Mutating a minibinder against a Methanocella FeS cluster biogenesis protein

The target was an FeS cluster biogenesis domain-containing protein from Methanocella, or possibly one domain of it: MKVTDKAAEQLKTLLDKEQKKDSLIRIYFAGYSCSGPQYAPALDMEKKEEDVVTNMNGINVVYDRNLEKDLELFELDYIQTPYGEGFIVRNPSASCGSDCSGCH

The starting design was an 81-residue minibinder: PPIRKLEVDGYVFRARREEEDFYSILVRDPKGRVREYVVYAVEEDGKVEYMAIMENGKPYMRPDPELHRYMGRAIELVVNQ

Modelled complex:
Amino acid sequence: MKVTDKAAEQLKTLLDKEQKKDSLIRIYFAGYSCSGPQYAPALDMEKKEEDVVTNMNGINVVYDRNLEKDLELFELDYIQTPYGEGFIVRNPSASCGSDCSGCH
Amino acid sequence: PPIRKLEVDGYVFRARREEEDFYSILVRDPKGRVREYVVYAVEEDGKVEYMAIMENGKPYMRPDPELHRYMGRAIELVVNQ
Repeated sequence: MKVTDKAAEQLKTLLDKEQKKDSLIRIYFAGYSCSGPQYAPALDMEKKEEDVVTNMNGINVVYDRNLEKDLELFELDYIQTPYGEGFIVRNPSASCGSDCSGCH
Repeated sequence: PPIRKLEVDGYVFRARREEEDFYSILVRDPKGRVREYVVYAVEEDGKVEYMAIMENGKPYMRPDPELHRYMGRAIELVVNQ
């Protein structure tokens, strides 16, 4: 898993502003979509025994070690548009499989 | 852009497409308190993924599974319109 330069910069600003500069950024499994598994960043989630903590681009990231292989190709990115901005976790090279029923 | 409404469990969701990949959702809880969300949705290979990215002008980083499910339903009303 990677943290983009944009995401790292914005996370550092957010954590400083929220007075949580030592907080871990958890990457958690958020469910399935038509494109496959979805992950999302979270604050204020307790560290567990099964967790891996690693520093990525200056950010302390935590995730379940069972997800390490699943997250290998994913990145934590920051997106900015006139309509909003925020953090996303995505696999920049993935595409959805052909049998994605229930996307309706 | 047209606004679509979903009422469920005393909540009222008002969803609008701001642009191809972005939706705004106003959520009114049963007590009348209002929260505003920005949701990022991406279509790949004919499928749509939804991810809330902001809540009340702040990054959405405290997951609420029930709210996530309802917001997905509201977005589907806009997408399928």

The site on the target consisted mostly of strands, spanning Y28 to G31, S33, Q38 to L43, I79, T81 and G84 to R90. Around them lay the loop residues C34, S35, P82, Y83 and S95 and the helical residues L11 and L14. All structures and binding effects described here were predicted by computer, not measured. Each mutation was made in the working design, the best sequence up to that point, and compared with it. The starting design, whose position on the target could not be modelled reliably, was the first to fill that role.

1. E18W replaced a glutamate in the binder's second strand with a large aromatic residue. Without a dependable pose, E18 had no assignable contacts. With E18W in place, the binder was predicted to underperform the working design. Its placement remained uncertain, so no contact could explain the decline, and the mutation was dropped.

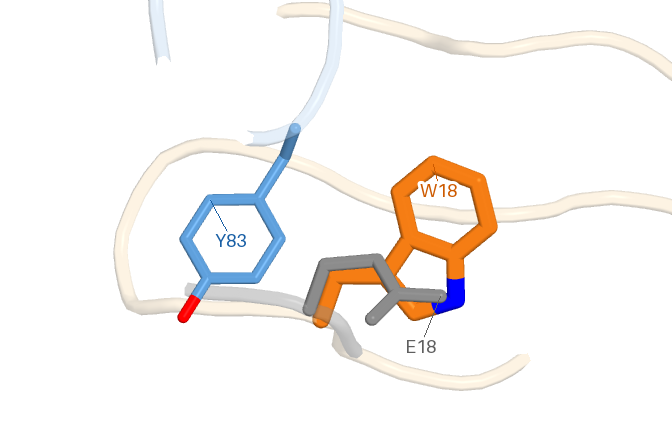
E18W near target Y83, with the old side chain in gray, the new one in orange and target residues in blue. The close-ups each come from a single predicted structure, whose polar contacts are dashed; the text counts only contacts that most of the models share.

2. F22R exchanged a phenylalanine in the binder's third strand, likewise without known partners, for a long, positively charged side chain. Put simply, F22R was expected to make the binder stick to the target less tightly. Again no trustworthy pose emerged to show why, and the starting sequence was retained.

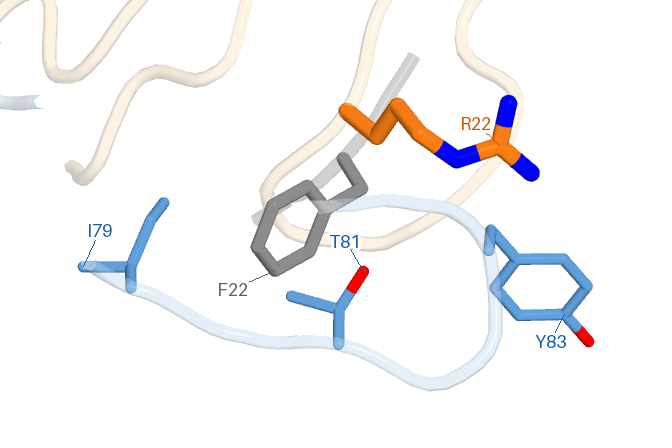
F22R with target I79, T81 and Y83.

3. F22N gave the same position a small, neutral amide in place of the ring, whose contacts were still unknown. In terms of predicted binding, F22N was a large improvement over the working design. The binder now settled into a defined pose, with N22 hydrogen bonding to target T81 and resting against T81 and Y83. A compact polar group probably suited the threonine's surroundings better than bulky phenylalanine or arginine did. This became the working design.

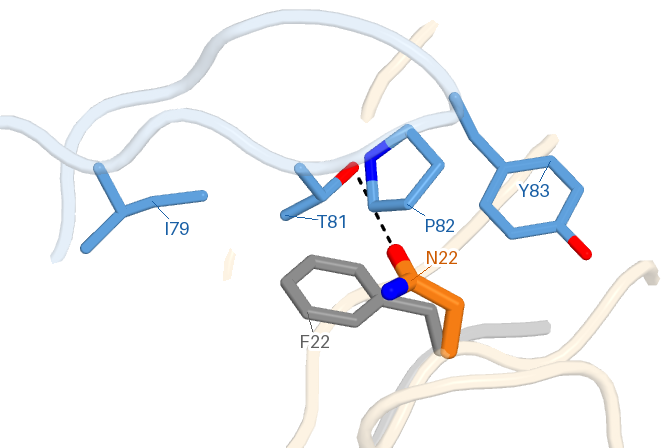
F22N with target I79, T81, P82 and Y83.

4. E18P introduced proline into the binder's second strand, where E18 now lay against target Y83. For this mutant, computed target binding was greatly diminished, and E18 stayed. The model no longer placed the binder with confidence. Proline lacks a backbone NH and fits poorly within strands, so it may have distorted the segment that met Y83.

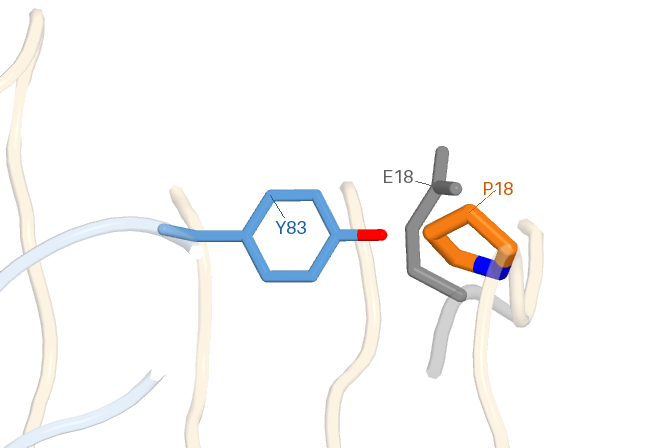
E18P laid onto the earlier design's pose, beside target Y83.

5. N22G removed the binder side chain that hydrogen bonded to target T81 and touched Y83. With N22G in place, the binder was predicted to fall far short of the working design. G22 only grazed Y83. Binder E19 traded its backbone hydrogen bond to Y83 for packing, while binder E20 lost target P82 and binder Y40 lost target I88. Small size alone was evidently not enough: glycine offered no amide and may have loosened the strand. N22 was kept.

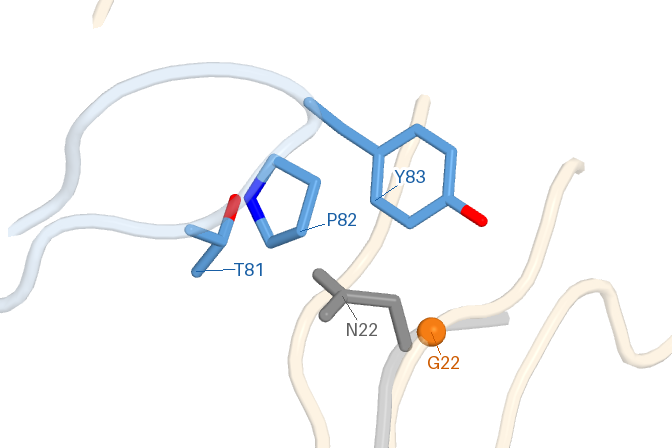
N22G with target T81, P82 and Y83.

6. M51F placed a rigid ring in the binder's fifth strand, where methionine had only brushed target F87 and I88. The mutation was expected to make the binder stick much less tightly, and it was discarded. F51 did lie against target I88 and R90, but binder E19 and V48 lost their backbone hydrogen bonds to target Y83 and Q38, and binder Y40 parted from I88. Accommodating the ring probably shifted the binder, costing more across the interface than it gained locally.

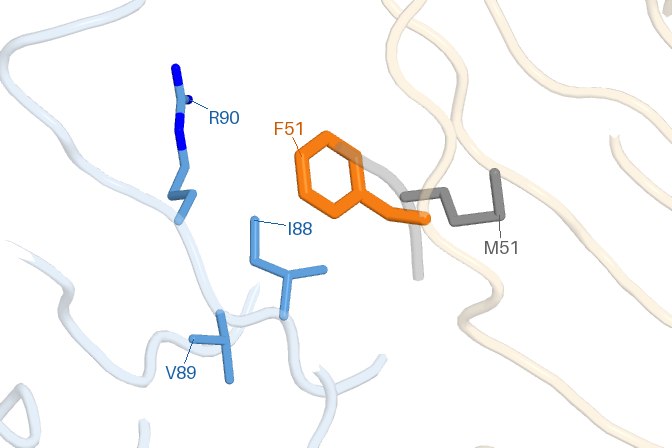
M51F with target I88, V89 and R90.

7. E18L swapped the binder glutamate lying against target Y83 for a hydrophobic residue of similar size. In terms of predicted binding, it was neither a gain nor a loss, so the working design stood. L18 maintained the contact with Y83, although binder E19 lost its backbone hydrogen bond to that tyrosine. The charge thus seemed dispensable. The position appeared to accept a medium, flexible side chain more readily than proline or, in the starting sequence, tryptophan.

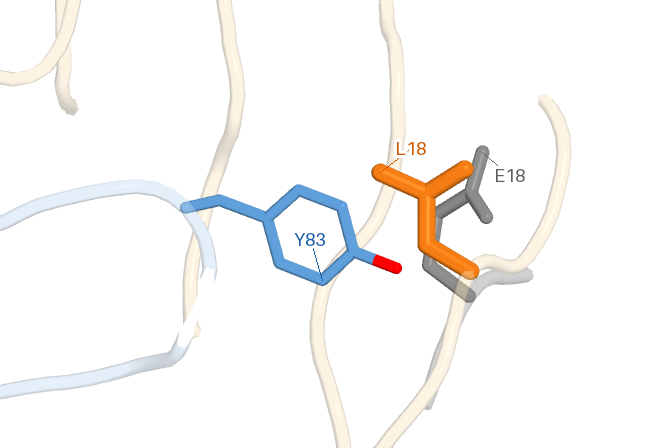
E18L beside target Y83.

8. P59E altered a binder loop proline that nestled against target E85, G86 and F87. In this mutant, modelled target binding was sharply diminished, and the proline was retained. No reliable pose remained. Glutamate may have both relaxed a loop that proline held in shape and brought a negative charge too close to target E85.

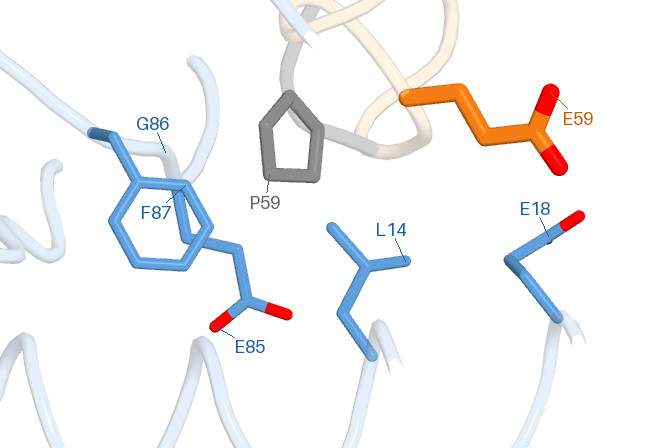
P59E with the target's L14, E18, E85, G86 and F87.

9. Y40F removed the hydroxyl from a tyrosine in the binder's fourth strand that contacted target I79, T81 and I88. With Y40F in place, the binder was predicted to underperform the working design, and Y40 stayed. F40 still met I79 and T81 but touched G84 instead of I88. Binder N22 lost its hydrogen bond to T81, binder E20 left target P82, and binder E19 switched from backbone bonding to packing at target Y83. The hydroxyl had no identified hydrogen bond to the target, but it may have helped position the ring and its neighbors.

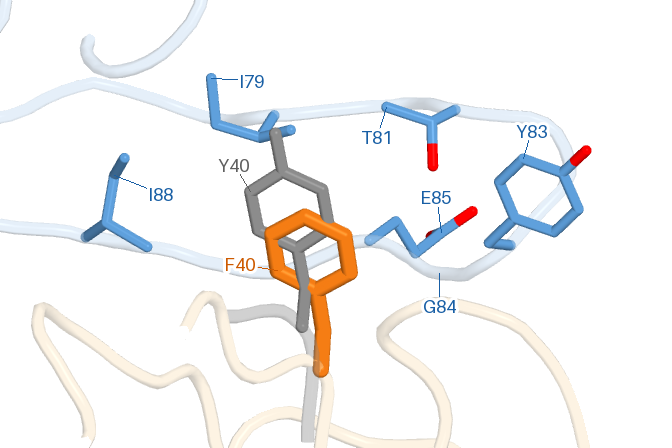
Y40F with target I79, T81, Y83, G84, E85 and I88.

10. R62V put a short, branched side chain into a binder loop where arginine made only glancing contact with target Y28 and A42. The mutation was expected to weaken the binder's grip considerably, and it was rejected. The pose became uncertain, a result that such faint contacts did not explain. Arginine may have supported the loop's shape, or complemented the target's overall negative charge.

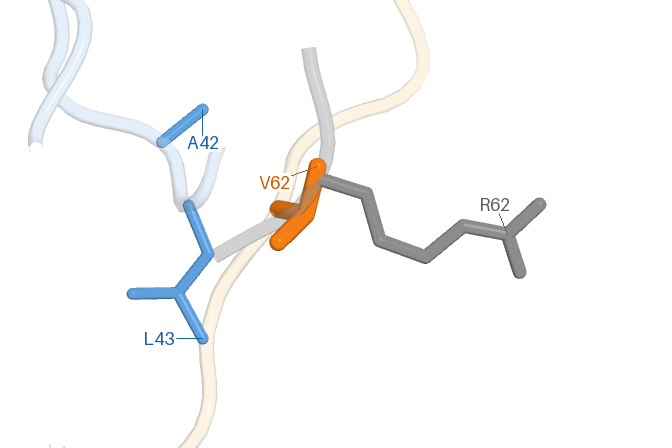
R62V laid onto the earlier design's pose, with target A42 and L43.

11. M54I replaced a flexible methionine in the binder's fifth strand, lying over target G84 and E85, with a β-branched residue. In terms of predicted binding, M54I was an improvement over the working design. I54 covered the same target residues. Elsewhere, binder E19 exchanged its backbone hydrogen bond to target Y83 for packing, binder E20 lost target P82, and binder E49 lost a backbone hydrogen bond to target Q38. These changes did not account for the gain, though isoleucine's preference for strands may have steadied the binder. The working design now carried both F22N and M54I.

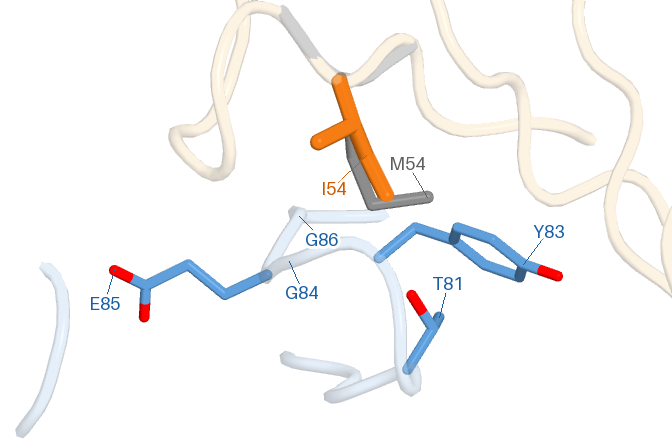
M54I with target T81, Y83, G84, E85 and G86.

12. Y50E substituted an acid for the tyrosine in the binder's fifth strand that leaned on target I88 and R90. For this mutant, computed target binding was diminished, so Y50 remained. E50 reached both residues, and binder A52 gained contact with I88, but no salt bridge to R90 appeared. A broad ring probably covered the isoleucine and the arginine's hydrocarbon stem better than a carboxylate could.

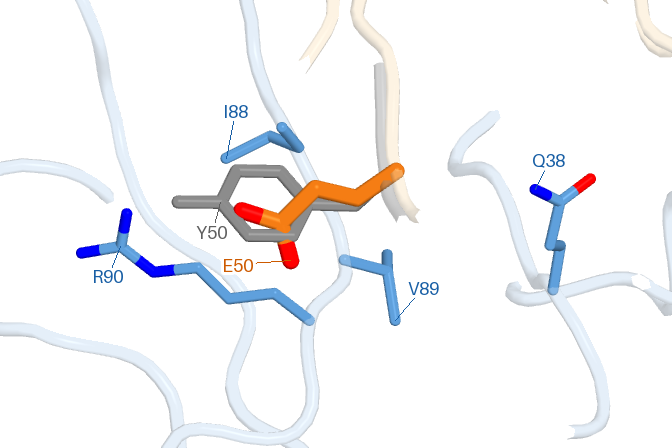
Y50E with target Q38, I88, V89 and R90.

13. P63Y enlarged a binder loop residue that sat against target Y28 and A42. With P63Y in place, the binder was predicted to roughly match the working design, which was left unchanged. Y63 kept the contact with Y28 but not with A42. The larger aromatic surface may have just offset that loss, suggesting some latitude at this position.

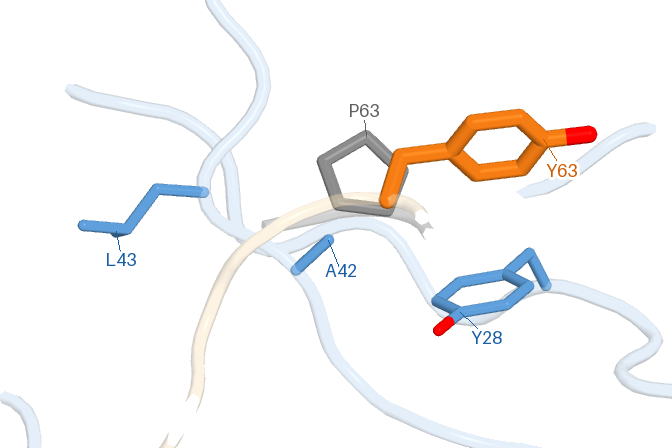
P63Y with target Y28, A42 and L43.

14. A52V added bulk to the binder's fifth strand, where alanine rested on target G86. Put simply, A52V was expected to make the binder stick less tightly, and it was not adopted. V52 touched target I79, F87 and I88 as well as G86, and binder E49 regained its backbone hydrogen bond to target Q38. The added contacts therefore gave no hint of the decline. Valine may have crowded a close approach to the glycine that suited alanine.

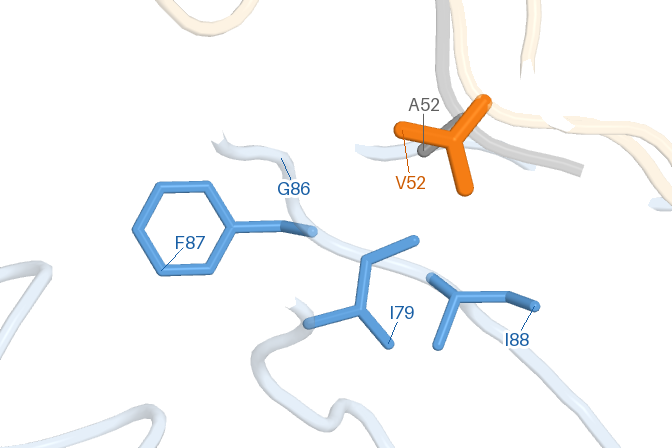
A52V with target I79, G86, F87 and I88.

15. H68Y changed a histidine in the binder's first helix, adjoining target A30 and Q38, into a larger aromatic residue. In terms of predicted binding, it brought neither a clear gain nor a clear loss, and H68 was kept. Y68 held both contacts and extended to target A40. Either ring apparently covered this patch adequately, and the extra reach added little.

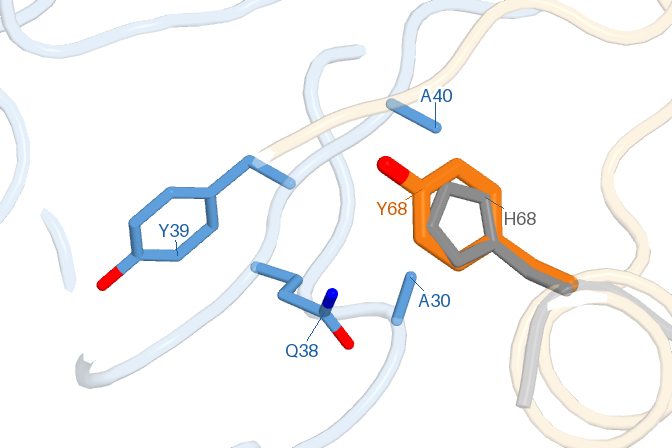
H68Y with target A30, Q38, Y39 and A40.

16. K47R exchanged one basic residue for another in the binder's fifth strand, where lysine touched target C34. In this mutant, modelled target binding was essentially preserved, and the working design did not change. R47 also lay against C34, so the contact probably relied on the long stem the two side chains share.

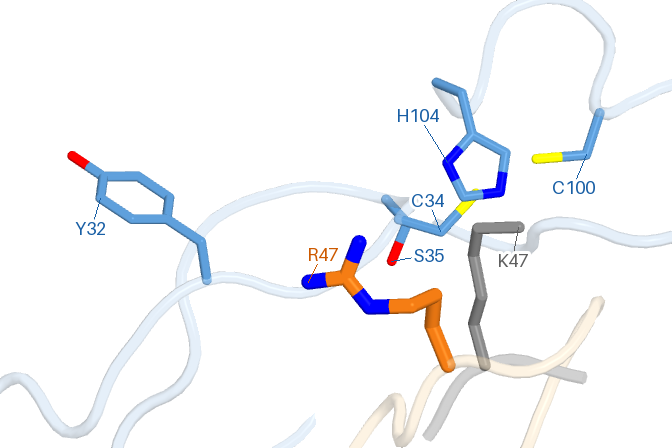
K47R with target Y32, C34, S35, C100 and H104.

The best design overall carried F22N and M54I, had a confidently modelled interface, and was predicted to bind far better than the start: PPIRKLEVDGYVFRARREEEDNYSILVRDPKGRVREYVVYAVEEDGKVEYMAIIENGKPYMRPDPELHRYMGRAIELVVNQ

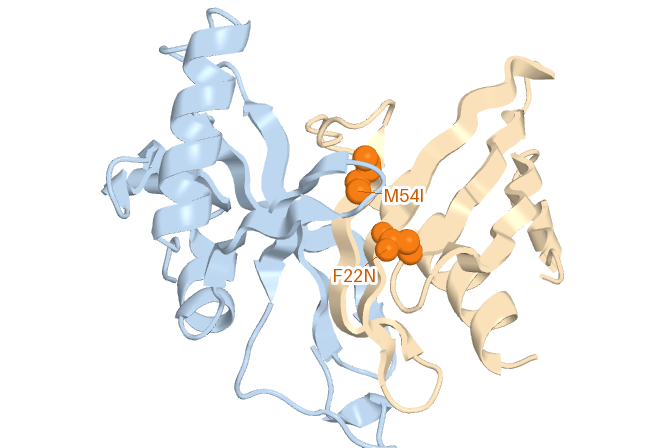
The final complex, with the target in pale blue, the binder in pale orange and the side chains that differ from the start as orange spheres.

For this target, the predictions favored a binder that fitted closely along the stretch from I79 to R90. Binder position 22 did best with a small amide beside target T81 and Y83, although the final model showed packing there without the earlier hydrogen bond. Position 18 accepted glutamate or leucine against Y83. Tyrosines were preferred at binder positions 40 and 50, flanking target I88, along with alanine at 52 over G86, isoleucine at 54 over G84 and E85, and proline at 59 against E85 to F87.

Backbone hydrogen bonds linked binder V48, G57, M61 and D64 to target Q38, E85, L43 and Y28, respectively, and M61 also filled the patch formed by target P41 to L43 and F87. None of these binder residues was mutated, so their importance was inferred from the structure alone. There was room for choice at binder positions 47 (lysine or arginine), 63 (proline or tyrosine) and 68 (histidine or tyrosine).

The predictions argued against proline or tryptophan at binder position 18, bulky residues or glycine at 22, phenylalanine at 51, valine at 52, and glutamate at 50 or 59. They also favored keeping R62 despite its faint contacts, since the extent of a residue's contact with the target was a poor guide to its value.